A methionine on one helix of our target offers a flexible, oily side chain in a site otherwise rich in glutamates. The target is a barstar (barnase inhibitor) domain-containing protein from an unclassified Candidatus Arthromitus, and our binder is a nanobody.

Here is the target: MEFESIVLIHRKEGRFLEEGYRIKVETCFENIKSFYEENGLVFLVLNLEEEFTDEKFDEIFEKFCYDDFDKLDVKIYPKDNEYYPTFIVEMKNNCKDVLQEKINNILELFMEKVVKIYCNDI

And here is the starting nanobody: QVQLVESGGGLVQAGDSLTLSCAASGRTSSLTITGWFRQHPGKEREFVASIYTVGGFTYYADSVKGRFTISRDDVKNMVYLQMNSLKPEDTAVYYCAATSRLILQFHPESYGYWGQGTQVTVSS

The predicted pose of the binder on its target:
Amino acid sequence: MEFESIVLIHRKEGRFLEEGYRIKVETCFENIKSFYEENGLVFLVLNLEEEFTDEKFDEIFEKFCYDDFDKLDVKIYPKDNEYYPTFIVEMKNNCKDVLQEKINNILELFMEKVVKIYCNDI
Amino acid sequence: QVQLVESGGGLVQAGDSLTLSCAASGRTSSLTITGWFRQHPGKEREFVASIYTVGGFTYYADSVKGRFTISRDDVKNMVYLQMNSLKPEDTAVYYCAATSRLILQFHPESYGYWGQGTQVTVSS
């Protein structure tokens, strides 16, 4: 079964420097807007590309459980001034295998946390 | 490229149960949501139920909550809709739909892959 992949972009002073690791993505590929490293930190930028009312837009950020990402040793926070709800995930750089596992754990947790805010279970 | 094939539709009596199946094939590994919509005669398609691949979270339209159950078999790439206590109002063409994007609003236009539909008819 074939997976999509993203490439870690190395940046210096906000500018493209070179391509780095290629990471397989098991879920939420179309929600990834950016994946880059700068100054030893790795950033994964995620959004929810849907039209929300202003009320629902704000509710997503207000109810999102940011602290649960501490378990993965990453920070997640909103990116302001975006048309779609957008989150930045920030982590320390690491070897390819560690990053690949961590990225996919982040995406699964992200899906879980977003879905719990918006939709009711039976 | 994903293909969806529904099965299990038919004619039943009010109060009966019926199970619909959706077989997914092709590049299914990136799918995030599979769900069911239905289209009553002369009406727009309406949401019935959805299931997320991660966490197994499920959602139901109010009109079917408590009567219908969506489930997934990851090994077979199958999604099922168990329909209990069927009513004449449940008569519709049922469509399996899927998307590879995490979405929160279950509008038909948000789904990229659709089956051809299976007719369910419930006699009074």

Nobody has measured binding here, so every structure and outcome is a computed prediction. Numbering runs sequentially along each chain, without an antibody scheme.

That methionine is the target's M111, and the binder's T32, Y52, V54 and L102 gather around it. Every edit is on the binder, and we compare each mutant with the parent sequence, meaning the best design so far.

## Mutant 1: position 57

We begin with F57Y in CDR2, and predicted binding is greatly reduced. F57 lies against the target's E112, V115 and K116. Tyrosine adds only a hydroxyl, yet the model cannot place the mutant reliably, so there are no new contacts to tell us why.

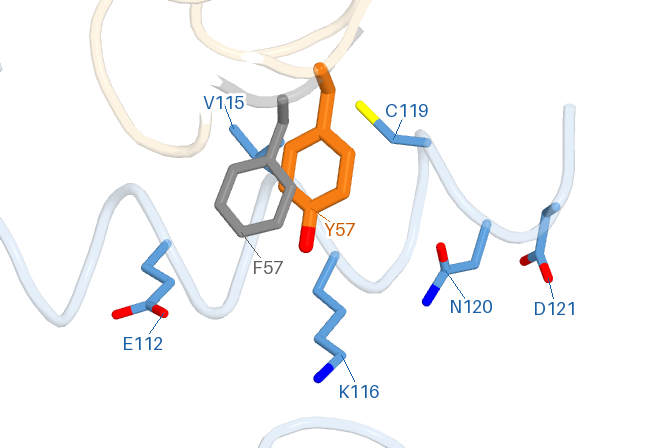
F57Y near target E112, V115 and K116, with the old side chain gray, the new one orange and the target's residues blue. Dashes in these pictures mark polar contacts in a single prediction; the discussion ignores those that don't recur across predictions.

## Mutant 2: positions 57, 100 and 101

Now take F57L with S100A and R101E in CDR3, which ranks far lower. In the parent sequence, S100 grazes target E30, while R101 rests on it and hydrogen bonds to the backbone of target E49. No dependable pose emerges. Repulsion between glutamates is plausible, but we cannot separate it from losing the ring at 57.

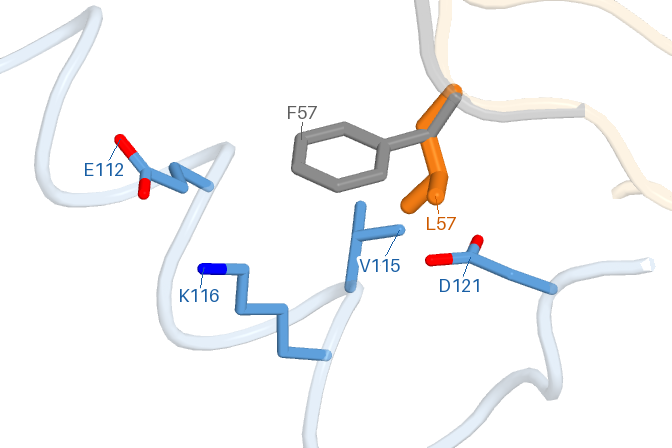
F57L, laid onto the earlier pose, beside target E112, V115 and K116.

## Mutant 3: positions 27 and 29

In CDR1, R27E with S29N is expected to hurt badly. R27 forms a salt bridge with target E2, and S29 hydrogen bonds to that residue's backbone while touching target M1 and F3. The mutant's placement is uncertain, perhaps because an attractive pair becomes two negative charges.

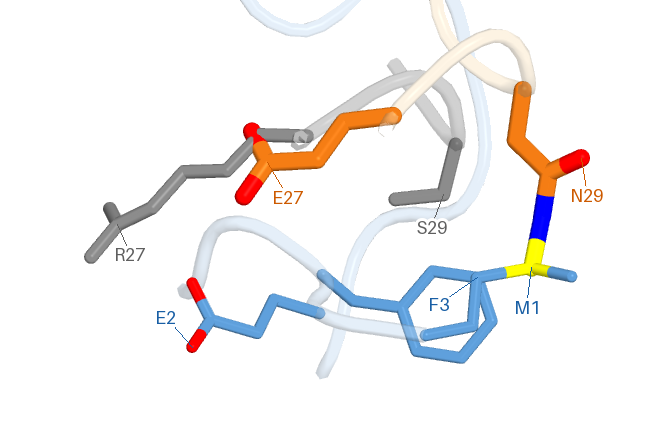
S29N and R27E with target M1, E2 and F3.

## Mutant 4: positions 59 and 110

With Y59F in CDR2 and S110N in CDR3, predicted binding is improved. F59 keeps the contact with target C119 but gives up the tyrosine's packing and backbone hydrogen bond to target V115. N110 brushes target E50, where serine has no steady partner. The pose also shifts, bringing the binder's V54 onto target V115 and off E108. Neither edit can take sole credit, and we carry both forward.

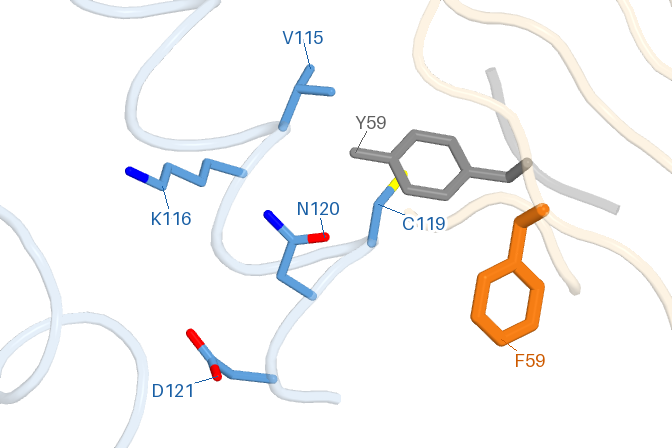
Y59F beside target V115, K116 and C119.

## Mutant 5: position 101

R101I is far inferior by the score. Isoleucine still leans on target E30, but the hydrogen bond to the backbone of target E49 disappears. This acidic patch probably prefers a long, positive hydrogen bond donor, which also fits the mutant containing R101E.

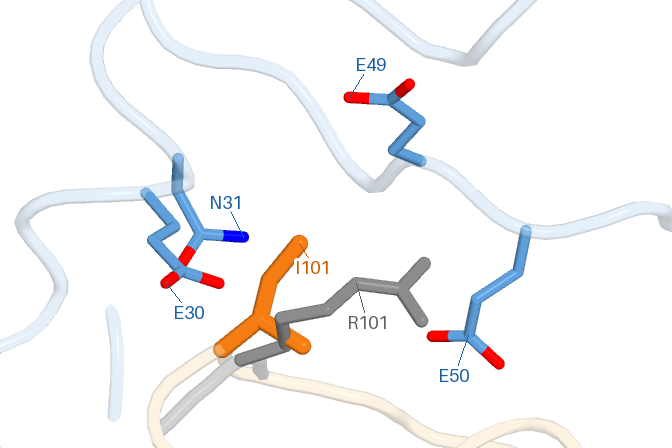
R101I among target E30, N31, E49 and E50.

## Mutant 6: positions 54 and 104

Put V54R in CDR2 together with L104F in CDR3, and the nanobody is much less likely to bind, by the model. V54 sits against target M111, E112 and V115, and L104 against target F52 and Y118. Either larger side chain might crowd its spot, though we have no trustworthy pose to check.

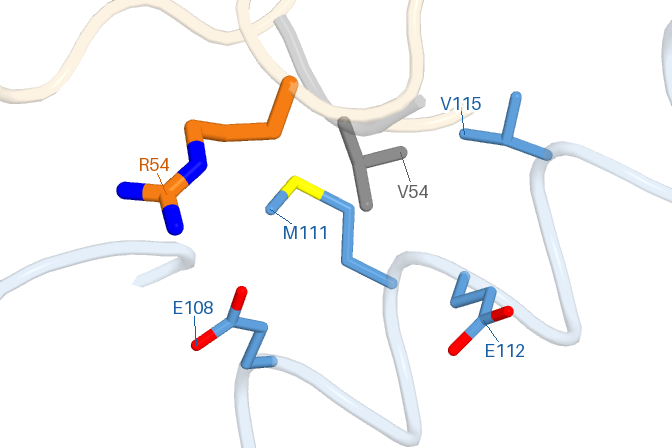
V54R, overlaid on the earlier pose, with target M111, E112 and V115.

## Mutant 7: positions 103 and 105

The CDR3 pair I103R and Q105Y ranks much lower. In the parent sequence, I103 only skims target E50 and Y118, and Q105 skims target Y118 and C119. Such light contacts do not explain why the model fails to settle on a pose.

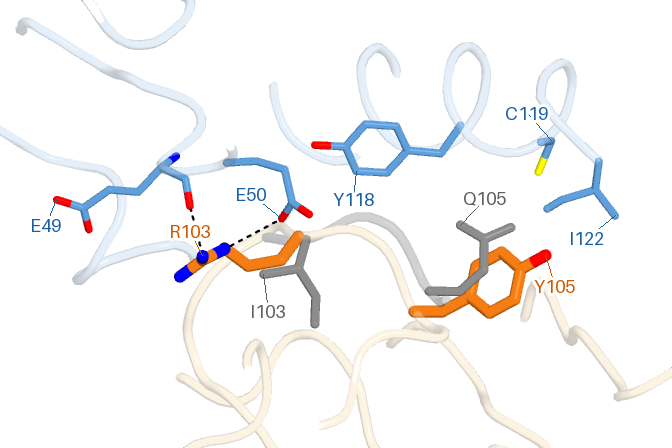
I103R and Q105Y near target E50, Y118 and C119.

## Mutant 8: positions 54 and 102

For V54I with L102R, predicted binding is sharply reduced. V54 lies on the target's M111 helix, and L102 in CDR3 nestles among target L48, F110, M111 and V114. The mutant has no reliable placement. Burying a charge in that hydrophobic pocket is the likelier cause, although V54I may contribute.

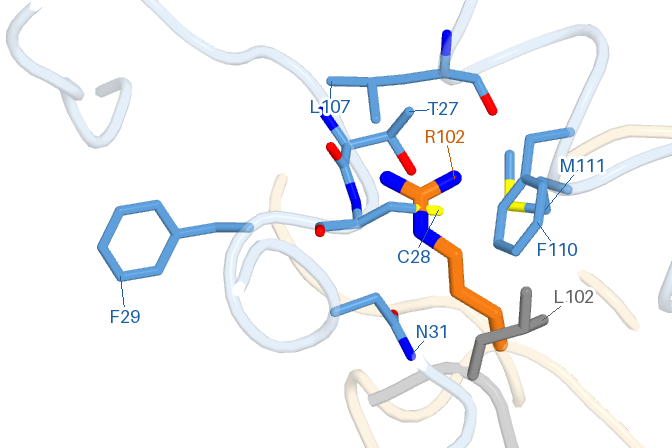
L102R, superimposed on the earlier pose, with target N31, F110 and M111.

## Mutant 9: position 104

L104M is expected to help. Methionine keeps the leucine's backbone hydrogen bond to target E50 and its contacts with target F52 and Y118, then adds packing against target E50 and K56. An unbranched, flexible chain may simply reach farther here. This becomes the parent sequence.

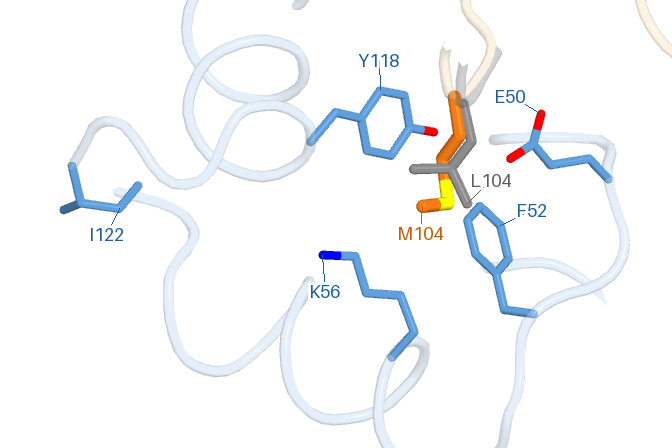
L104M with target E50, F52, K56 and Y118.

## Mutant 10: positions 59 and 107

Next comes F59Y with H107T in CDR3, and it ranks lower. Y59 presses on target C119, which F59 now only grazes, and binder position 107 has no steady partner either way. Elsewhere, the binder's Y52 and V54 lose contacts, while its M104 trades target E50 for I60 and V114. These mixed changes give no clear cause.

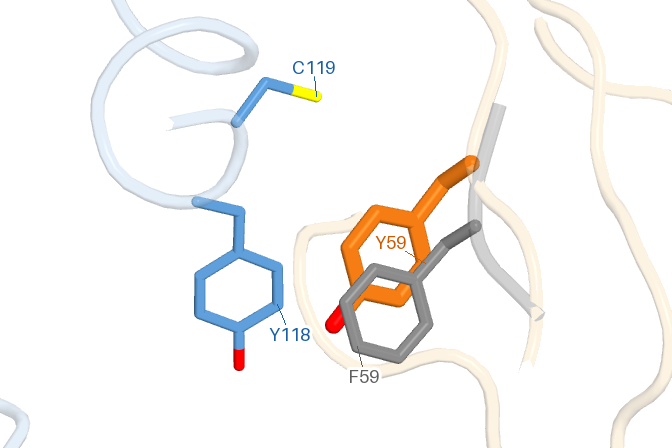
F59Y beside target Y118 and C119.

## Mutant 11: position 53

T53E, in CDR2, makes binding far less likely by the model. Threonine just reaches target M111, whereas glutamate holds no lasting contact. Extra negative charge may be unwelcome near an acidic target, or the loop may need threonine's compact shape.

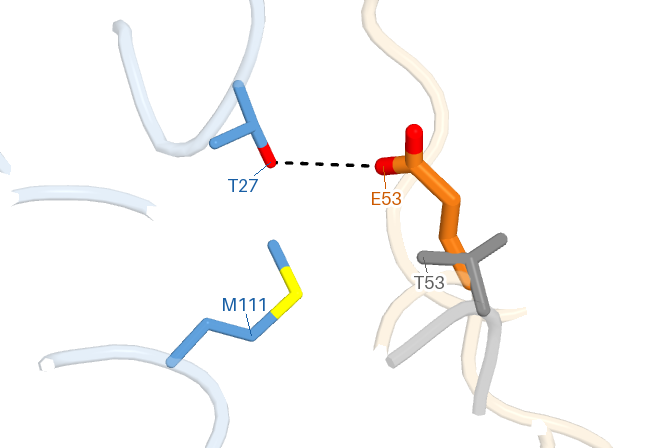
T53E near target T27 and M111.

## Mutant 12: position 53 again

What about the uncharged T53L? It also ranks far lower. Leucine finds no steady partner, and the neighboring V54 slips off target V115. Charge cannot account for both results, so we infer that threonine helps shape CDR2.

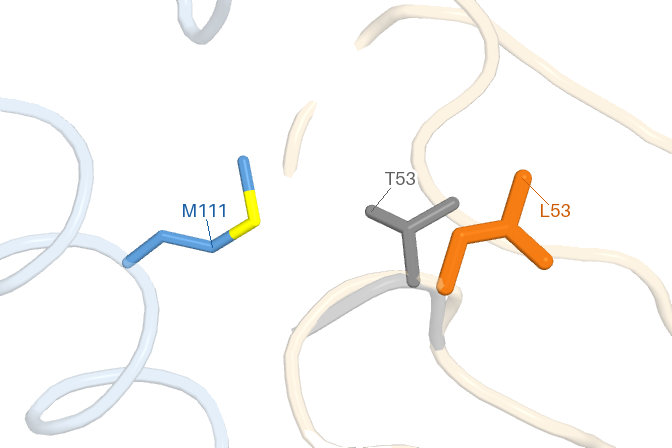
T53L with target M111.

## Mutant 13: positions 27, 30 and 110

Together, R27T, S30V and N110A are expected to hurt severely. R27 now lies on target E2 and forms a salt bridge with target E4. S30 lightly touches target E26 and T27, as N110 does E50. The mutant's pose is unresolved, and the missing arginine is a suspect, as in mutant 3, though neither isolates it.

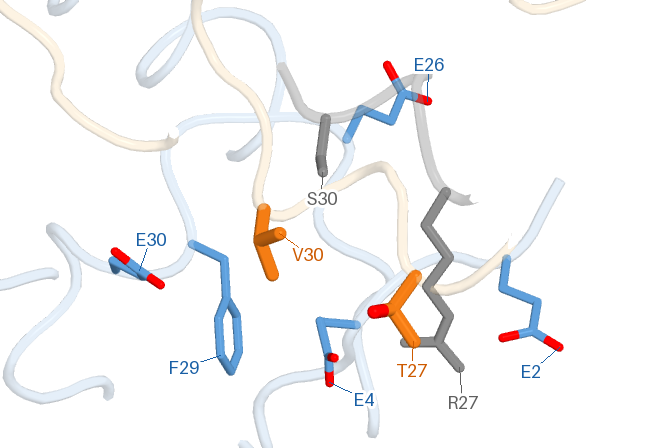
R27T and S30V near target E2, E4 and E26.

## Mutant 14: positions 32, 57 and 102

Combining T32P, F57I and L102Q gives a design that is greatly inferior by the score. T32 in CDR1 touches target M111, F57 covers target V115 and K116, and L102 fills the pocket. No convincing complex is predicted. Proline could distort its loop, isoleucine lacks the ring, and glutamine brings a polar group to an oily site.

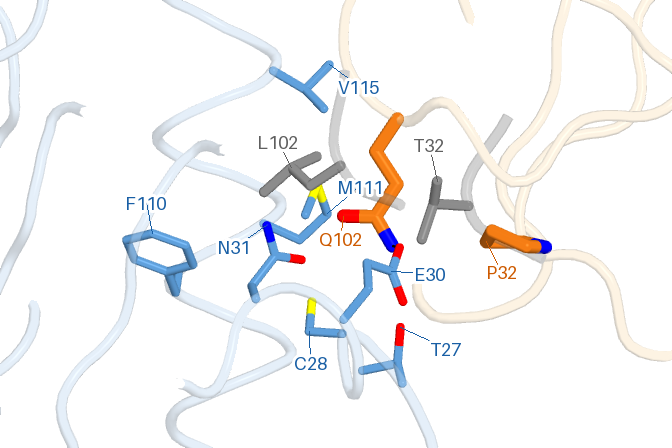
L102Q and T32P with target C28, N31, F110 and M111.

## Mutant 15: positions 33, 57 and 104

Now we combine I33N, F57Y and M104L, and predicted binding is improved. Y57 keeps target V115 and exchanges K116 for C119. L104 gives up packing on target E50 and K56 but reaches the hydrophobic I60 and V114, while the binder's Q105 gains a backbone hydrogen bond to target E50. Position 33 in CDR1 has no steady contact before or after.

All three edits go forward. Notice that F57Y alone ranks far lower in mutant 1, and leucine trails methionine in mutant 9, so their effects seem to depend on the surrounding sequence.

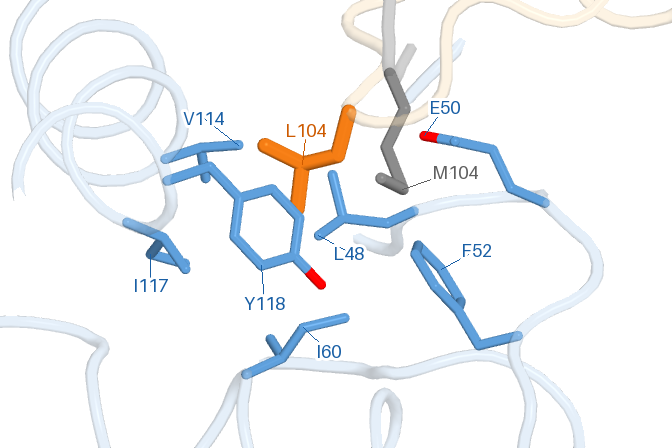
M104L among target F52, I60, V114 and Y118.

## Mutant 16: position 107

H107T alone leaves predicted binding essentially unchanged, and we keep the parent sequence. Neither side chain steadily engages the target. That points toward F59Y as the cost in mutant 10, although the background differs.

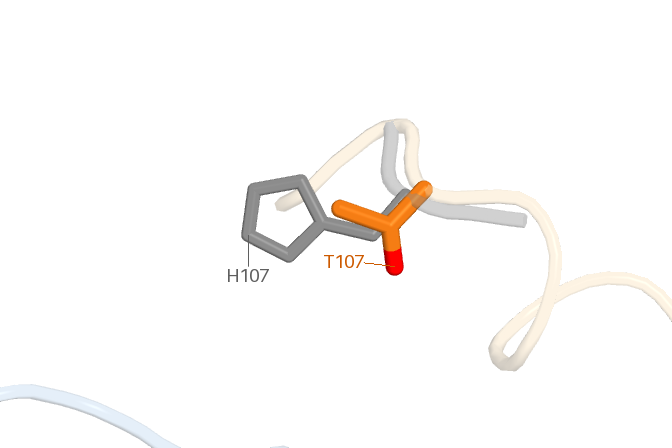
H107T, with no target residue close enough to draw.

## Mutant 17: positions 32, 52 and 59

With T32Y, Y52H and F59R, the design ranks far lower. Y32 keeps target M111 and adds hydrogen bonds to target T27 and the C28 backbone, and H52 in CDR2 retains target V115. But R59 merely brushes target Y118 and D121, where F59 lies against target C119 and I122. Lost hydrophobic packing may outweigh the new bonds, though any of the edits could be responsible.

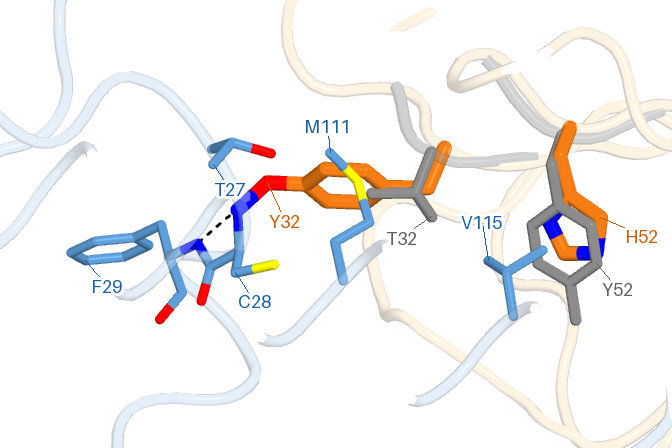
T32Y and Y52H with target T27, C28, M111 and V115.

## What this target wants

Our best design is mutant 15, which ranks far higher than the start and differs from it by I33N, F57Y, Y59F and S110N.

Here is its sequence: QVQLVESGGGLVQAGDSLTLSCAASGRTSSLTNTGWFRQHPGKEREFVASIYTVGGYTFYADSVKGRFTISRDDVKNMVYLQMNSLKPEDTAVYYCAATSRLILQFHPENYGYWGQGTQVTVSS

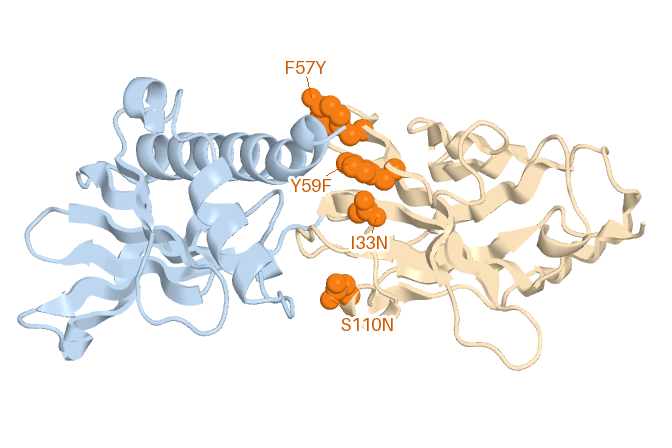
The final complex, with the target pale blue, the binder pale orange and side chains that differ from the start as orange spheres.

The predictions favor a hydrophobic center built on CDR3. Leucine at 102 fills the pocket formed by target C28, L48, F110, M111 and V114, while leucine or methionine at 104 meets target F52 and Y118. The loop's backbone hydrogen bonds to target N31 and E50.

Along the target's helix, they favor compact residues at binder positions 32, 53 and 54 near M111, and aromatic rings at 52, 57 and 59 over target V115, C119 and I122. At the acidic edges they favor arginine at 101 and, less certainly, at 27.

By the model, we should avoid replacing the binder's T53 or R101. The combined edits also caution against polar side chains at 102, added bulk at 54 or 104, and acidic residues facing the target's glutamates.